User: The target is an ASCH domain-containing protein from Candidatus Moranbacteria.

Target sequence: MNTITFPKNEWDDIKLRLKNKKTVCTLRVDDEYGKYKTGDVLKTEWDLNVKIISVNKVSGGIDGLKKDYEFFDKLTEEMIQDLTSYEKIEIITLEAA

Starting minibinder: MEKPFYGKNLEEYEEAVRSMVAILREEKRESRSPDMKEFLSDLIKLLSSGEPVRESDIKDLFRRYYGRMSKKDKREMISIFLSVFNRLYE

A model of the two together, with the target as the first chain:
């Protein structure tokens, strides 16, 4: 079984959402792009398994990011500009397995 | 009466702030980036001001620091930014 890791600042929020049976939305860019597929069951660092329920490869710059990224309206303009400049960006949605 | 803190009453907001500040203090202690430490210190100060924080205040702080960061640290800042919103405004 493959693993998935998250930035430590996200750990408590992600664990709380998974405990409450909510989905988690996270970004993967550049060298972290393409590591996961829909249906993958992955081990976290918390003895908890997650399942990838979608992988959306962002295209179309700002319009694509706005369409596919749940938190687009929260981002600052500079963050949006930087995200649309990555060569490889995908949005992963997952849930507790 | 409508909730003034983006869907929270005052007690819920203060609990969310305490939880977030504890996480940010740990992130600050673990970071080896001086710019990230400075950013986290200011974010902790903003959240701990004793007054409810507005979305615009948070965005202004991130705008002040974001351009100074490395590519790796910018990705971390976006993660922190979204974590703040998940805890305070959700």
């Amino acid at each position: 079984m493959n693993t998935i890791t998250f930035p430590k600042n996200e750990w408590d929020d992600i664990k709380l959402r998974l405990k409450n049976k909510k989905t988690v939305c996270t970004l993967r860019v550049d060298d972290e792009y393409g590591k996961y597929k829909t249906g993958d069951v992955l081990k976290t660092e918390w003895d908890l398994n997650v399942k990838i329920i979608s992988v959306n490869k962002v295209s179309g710059g700002i319009d694509g990011l706005k369409k596919d990224y749940e938190f687009f309206d929260k981002l600052t303009e500079e963050m949006i500009q930087d995200l649309t400049s990555y060569e490889k960006i995908e949005i992963i949605t997952l849930e507790a397995a | 009466m409508e909730k003034p803190f983006y869907g929270k009453n005052l007690e819920e907001y203060e609990e969310a702030v305490r939880s977030m500040v504890a996480i940010l203090r740990e992130e600050k202690r673990e970071s080896r980036s001086p710019d990230m430490k400075e950013f986290l210190s200011d974010l902790i100060k903003l959240l701990s001001s004793g007054e409810p924080v507005r979305e615009s205040d948070i965005k202004d702080l991130f705008r002040r620091y974001y351009g100074r960061m490395s590519k790796k640290d910018k990705r971390e800042m976006i993660s922190i930014f979204l974590s703040v919103f998940n805890r305070l405004y959700e």

Advisor: None of these binders has been made or tested, so all structures and binding effects are predictions.

User: Binder F5 has no steady target contact, while F81 in helix 4 rests against target K74, T76 and M79. Does F5Y/F81H weaken or strengthen the association?

Advisor: It greatly strengthens the predicted association and becomes the current lead. Binder Y5 makes no steady contact, but H81 hydrogen-bonds to the backbone of target K74 and touches L75 and M79. That bond may explain the gain, though this candidate cannot separate the two changes.

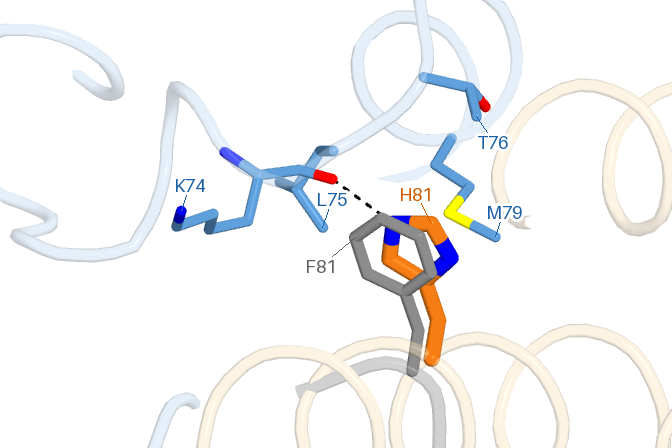
F81H beside target K74, L75, T76 and M79, with the old side chain gray, the new one orange and target residues blue. These views use one predicted model apiece and draw its polar contacts as dashes; the text counts only contacts that most of the models share.

User: Binder M77 in helix 4 only grazes target M79. Gain, loss or no change from M77W?

Advisor: A large predicted loss. No reliable bound arrangement emerges, so crowding by the bulky tryptophan is only a guess.

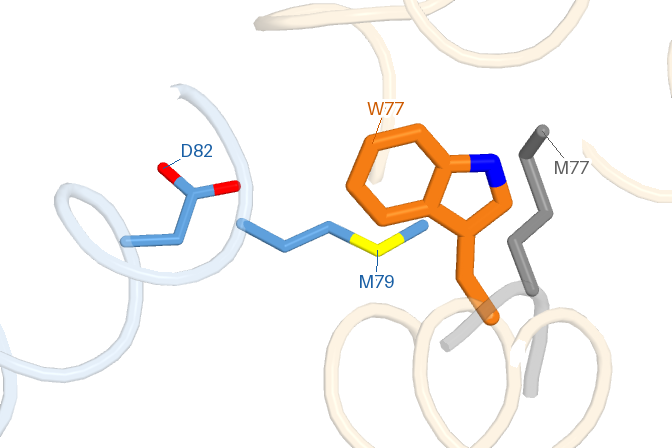
M77W beside target M79 and D82.

User: Binder R63 in helix 3 lies against target T76. Summarise the binding consequence of R63P.

Advisor: Sharply reduced binding is predicted. Proline hardly reaches target T76, and binder K59 loses its contact there, although others form elsewhere. Lacking a backbone NH, proline probably distorts the helix.

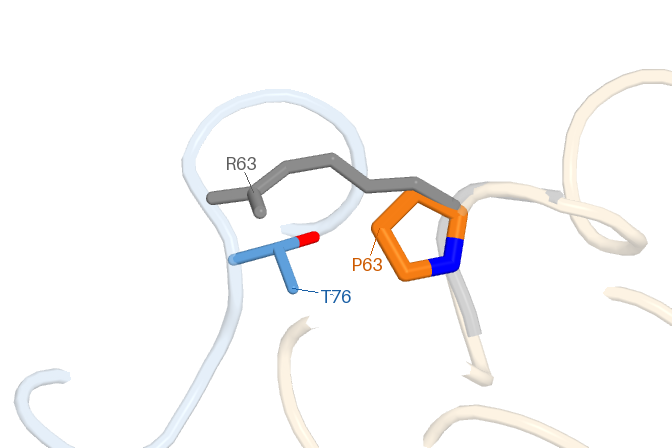
R63P beside target T76.

User: Binder S83 in helix 4 hydrogen-bonds to target N9. How does S83T compare with the current lead in affinity?

Advisor: It is predicted to outperform the current lead, and replaces it. Threonine keeps the bond, and both it and binder E27 now nestle against target N9. The added methyl group likely improves the fit.

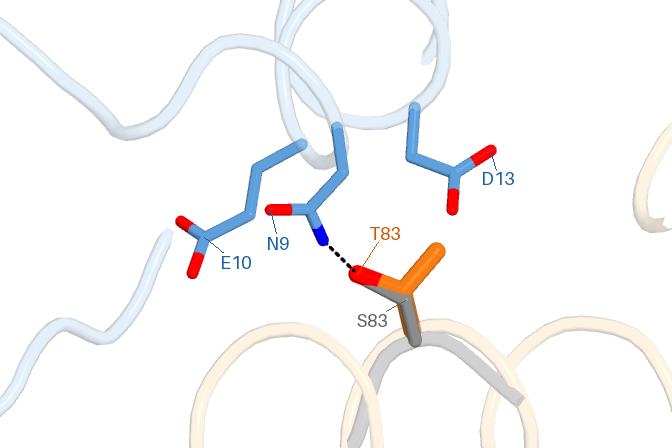
S83T beside target N9, E10 and D13.

User: Binder E27 in helix 1 touches target N9 and hydrogen-bonds to its backbone. Would ordering E27D give me a better binder?

Advisor: No, a worse one is expected. Aspartate loses the bond and only brushes target N9, probably because it is one carbon shorter.

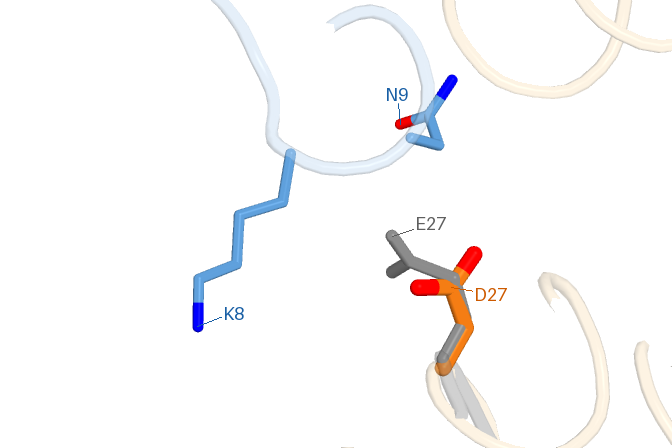
E27D beside target K8 and N9.

User: Binder M1 has no steady contact. In helix 3, F62 touches target M79, while Y66 lies along target E78, M79 and D82, hydrogen-bonding to the last. Does M1Q/F62V/Y66F weaken or strengthen the association?

Advisor: It strengthens the modelled association, and all three changes join the current lead. Binder Q1 has no steady contact, V62 meets target T76 and M79, and F66 keeps the ring's packing without the hydrogen bond. Binder K74 trades its salt bridge to target D82 for simple contact. A better nonpolar fit around target M79 is plausible, but no single change can be credited.

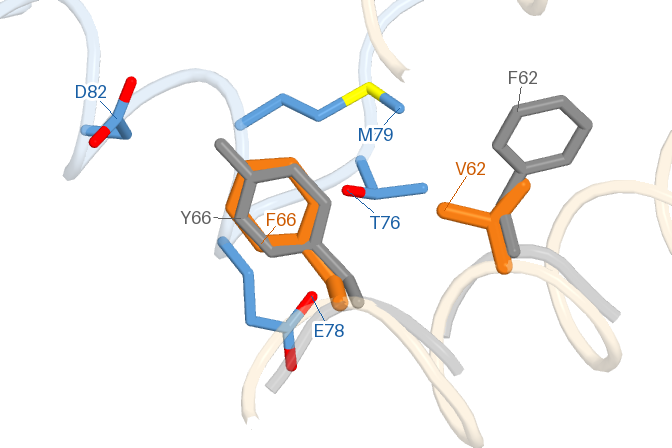
Y66F and F62V beside target T76, E78, M79 and D82.

User: In helix 4, binder K71 touches target Y86, and binder L82 meets target F71, K74 and L75. Gain, loss or no change from K71R/L82T?

Advisor: Essentially no predicted change, so the current lead stays. Arginine adds a salt bridge to target D82 and hydrogen bonds to S85 and Y86, while threonine retains only target F71. Added bonds and lost packing may cancel.

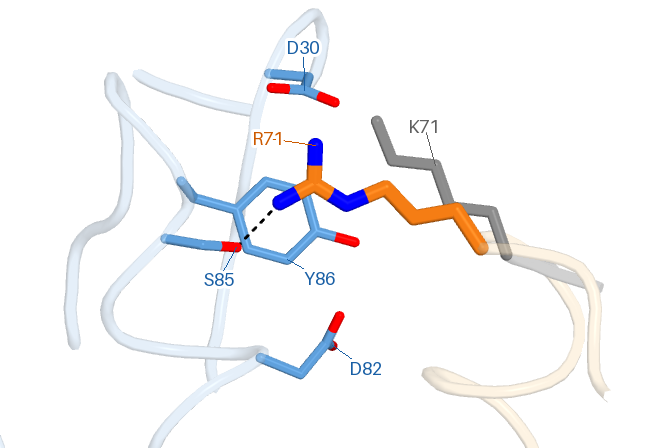
K71R beside target D30, D82, S85 and Y86.

User: Binder E55 and I58 in helix 3 lack steady contacts, and K71 touches target Y86. Summarise the binding consequence of E55L/I58V/K71R.

Advisor: Predicted binding is about unaltered, and nothing is carried forward. Binder L55 and V58 gain no steady contacts, while R71 touches target Y86 and hydrogen-bonds to S85. Both arginine candidates suggest that extra bonds here add little, though neither isolates K71R.

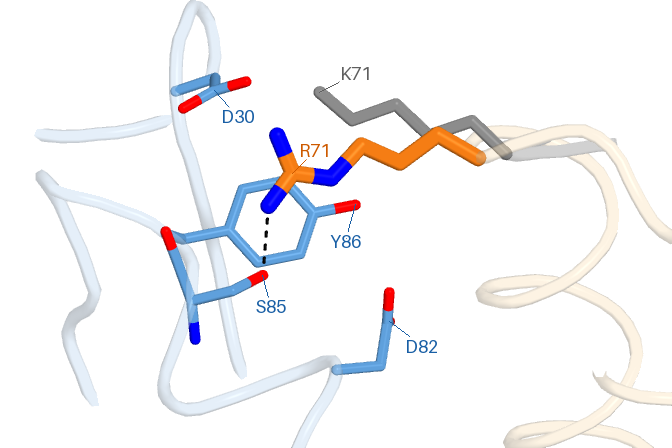
K71R beside target D30, D82, S85 and Y86.

User: Binder F66 covers target E78, M79 and D82. In helix 4, binder I80 grazes target N9, and R87 forms a salt bridge with target D13. How does F66Q/I80L/R87H compare with the current lead?

Advisor: It falls far short in predicted affinity, with no trustworthy complex to inspect. Losing the ring or the salt bridge could be responsible, but the changes cannot be disentangled.

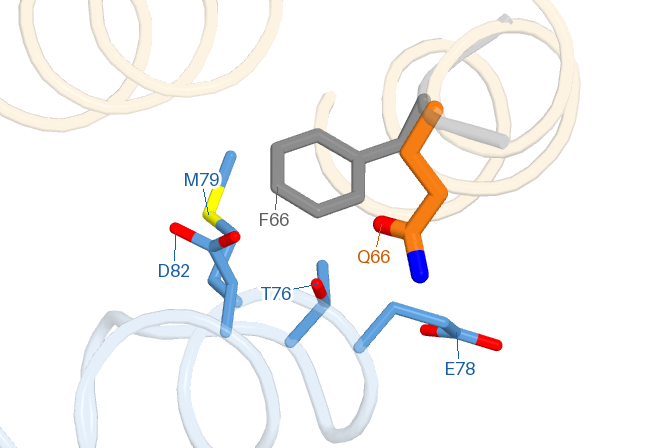
F66Q, laid onto the earlier design's pose, beside target T76, E78, M79 and D82.

User: Binder H81 hydrogen-bonds to the backbone of target K74 and touches M79. Would ordering H81F give me a better binder?

Advisor: No, a much worse one is predicted. Phenylalanine contacts target K74, L75 and M79 but cannot make that bond. This reversal isolates position 81 and suggests that histidine's polar ring matters more than extra packing or the hydrogen bonds that appear elsewhere.

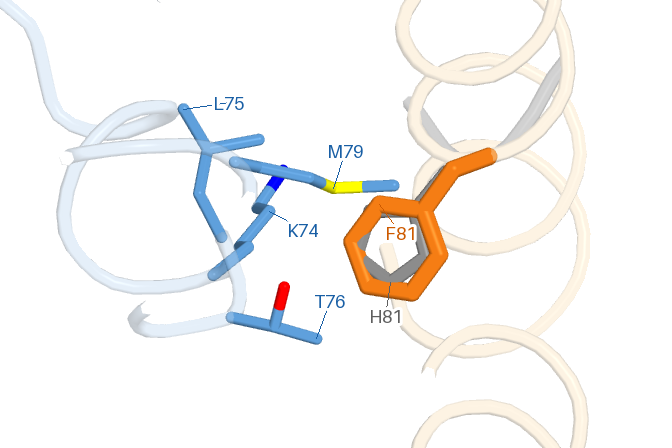
H81F beside target K74, L75, T76 and M79.

User: Binder E27 and T83 both touch and hydrogen-bond to target N9, and R63 now pairs with target E77 in a salt bridge. Does E27N/R63H/T83N weaken or strengthen the association?

Advisor: It greatly weakens the computed association. Binder N27 scarcely reaches target N9, N83 bonds to that residue's backbone, and H63 hydrogen-bonds to target E78. Binder R87 also loses its bridge to target D13. A looser hold on target N9 and the lost charge pairs may all contribute.

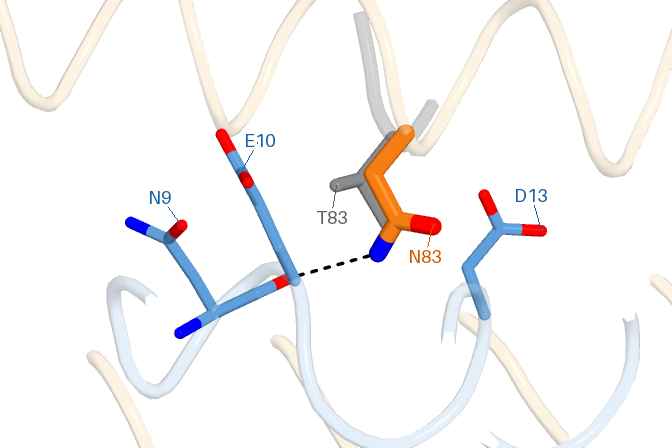
T83N beside target N9, E10 and D13.

User: Binder E90, at the chain's end, just brushes target K74. Gain, loss or no change from E90I?

Advisor: A predicted loss. Isoleucine settles against target F71 and K74, while binder L82 loses touch with that lysine. Polar contacts also appear elsewhere, so the contacts do not clearly explain the result.

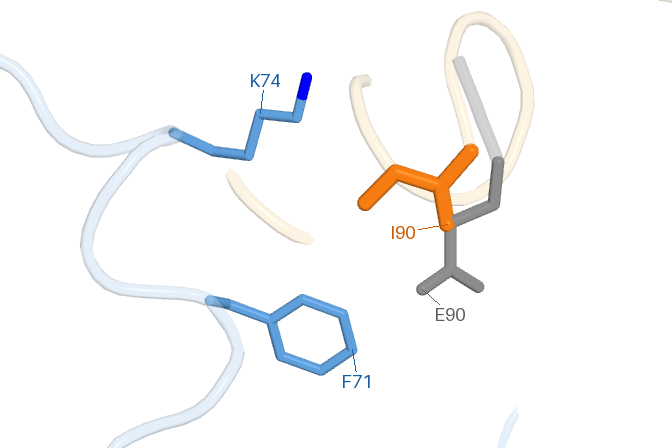
E90I beside target F71 and K74.

User: Binder F85 in helix 4 leans on target K74. Summarise the binding consequence of F85G.

Advisor: Reduced binding is expected. Glycine makes only faint contact with target K74, and binder L82 loses its contact there. Removing the ring probably uncovers the lysine's hydrocarbon stem, and glycine may loosen the helix.

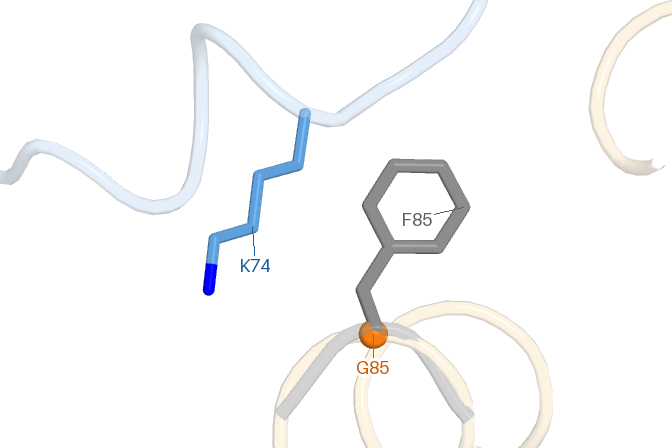
F85G beside target K74.

User: Binder I23 in helix 1 sits against target N9, which binder I80 only skims. How does I23Q/I80Y compare with the current lead?

Advisor: Its modelled affinity falls far short. Glutamine bonds to the backbone of target N9 and tyrosine presses against that residue, but binder T83 loses its hydrogen bond there. Either change might disturb a closely fitted site.

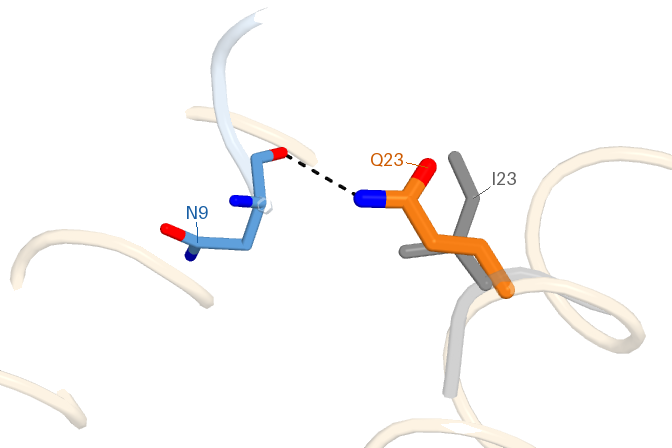
I23Q beside target N9.

User: Binder T83 offers target N9 both packing and a hydrogen bond. Would ordering T83V give me a better binder?

Advisor: No, the prediction is a far worse one. Valine touches target E10 instead, and binder E27 bonds to target N9 without holding its backbone. Valine resembles threonine in shape, which points to the missing hydroxyl. Since serine also trails threonine, hydroxyl and methyl both seem useful.

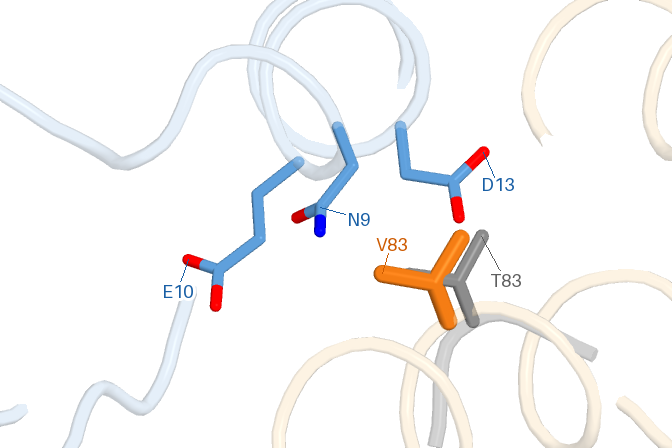
T83V beside target N9, E10 and D13.

User: The binder's own K74, in helix 4, lies against target D82. Does K74A weaken or strengthen the association?

Advisor: It severely weakens the predicted association, leaving no dependable bound structure. Lysine's length and positive charge may both matter beside this acidic part of the target.

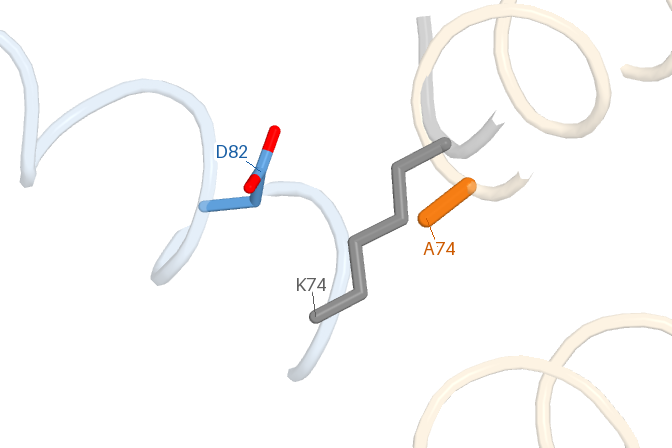
Binder K74A, laid onto the earlier design's pose, beside target D82.

User: Which design is best overall?

Advisor: The current lead, carrying M1Q/F5Y/F62V/Y66F/F81H/S83T. It is predicted to bind far better than the start, with a confidently modelled interface.

Final sequence: QEKPYYGKNLEEYEEAVRSMVAILREEKRESRSPDMKEFLSDLIKLLSSGEPVRESDIKDLVRRYFGRMSKKDKREMISIHLTVFNRLYE

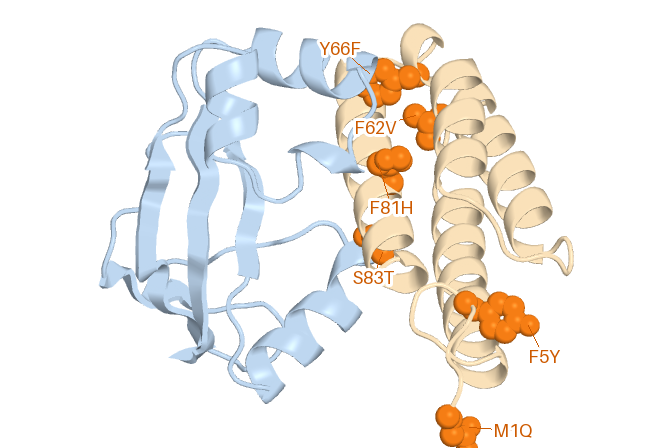
The whole final complex, with the target pale blue, the binder pale orange and side chains that differ from the start as orange spheres.

User: What does this target want from a binder?

Advisor: The predictions favor well-placed hydrogen bonds surrounded by close packing, mostly from helices 3 and 4. Around target K74, they prefer binder H81 for its backbone bond, with nonpolar L82 and aromatic F85 alongside. Around target N9, they prefer the hydroxyl and methyl of binder T83 and the reach of E27, supported by I23 and S79.

Target M79 is covered by nonpolar binder V62, F66 and I78, though their separate contributions are unresolved. Positive binder R63, K74 and R87 face target E77, D82 and D13 respectively, with the clearest evidence for the lysine.

The predictions disfavor proline at binder position 63, alanine at 74, tryptophan at 77, glycine at 85 and isoleucine at 90, as well as shortening E27 or removing the hydrogen-bonding groups at 81 and 83.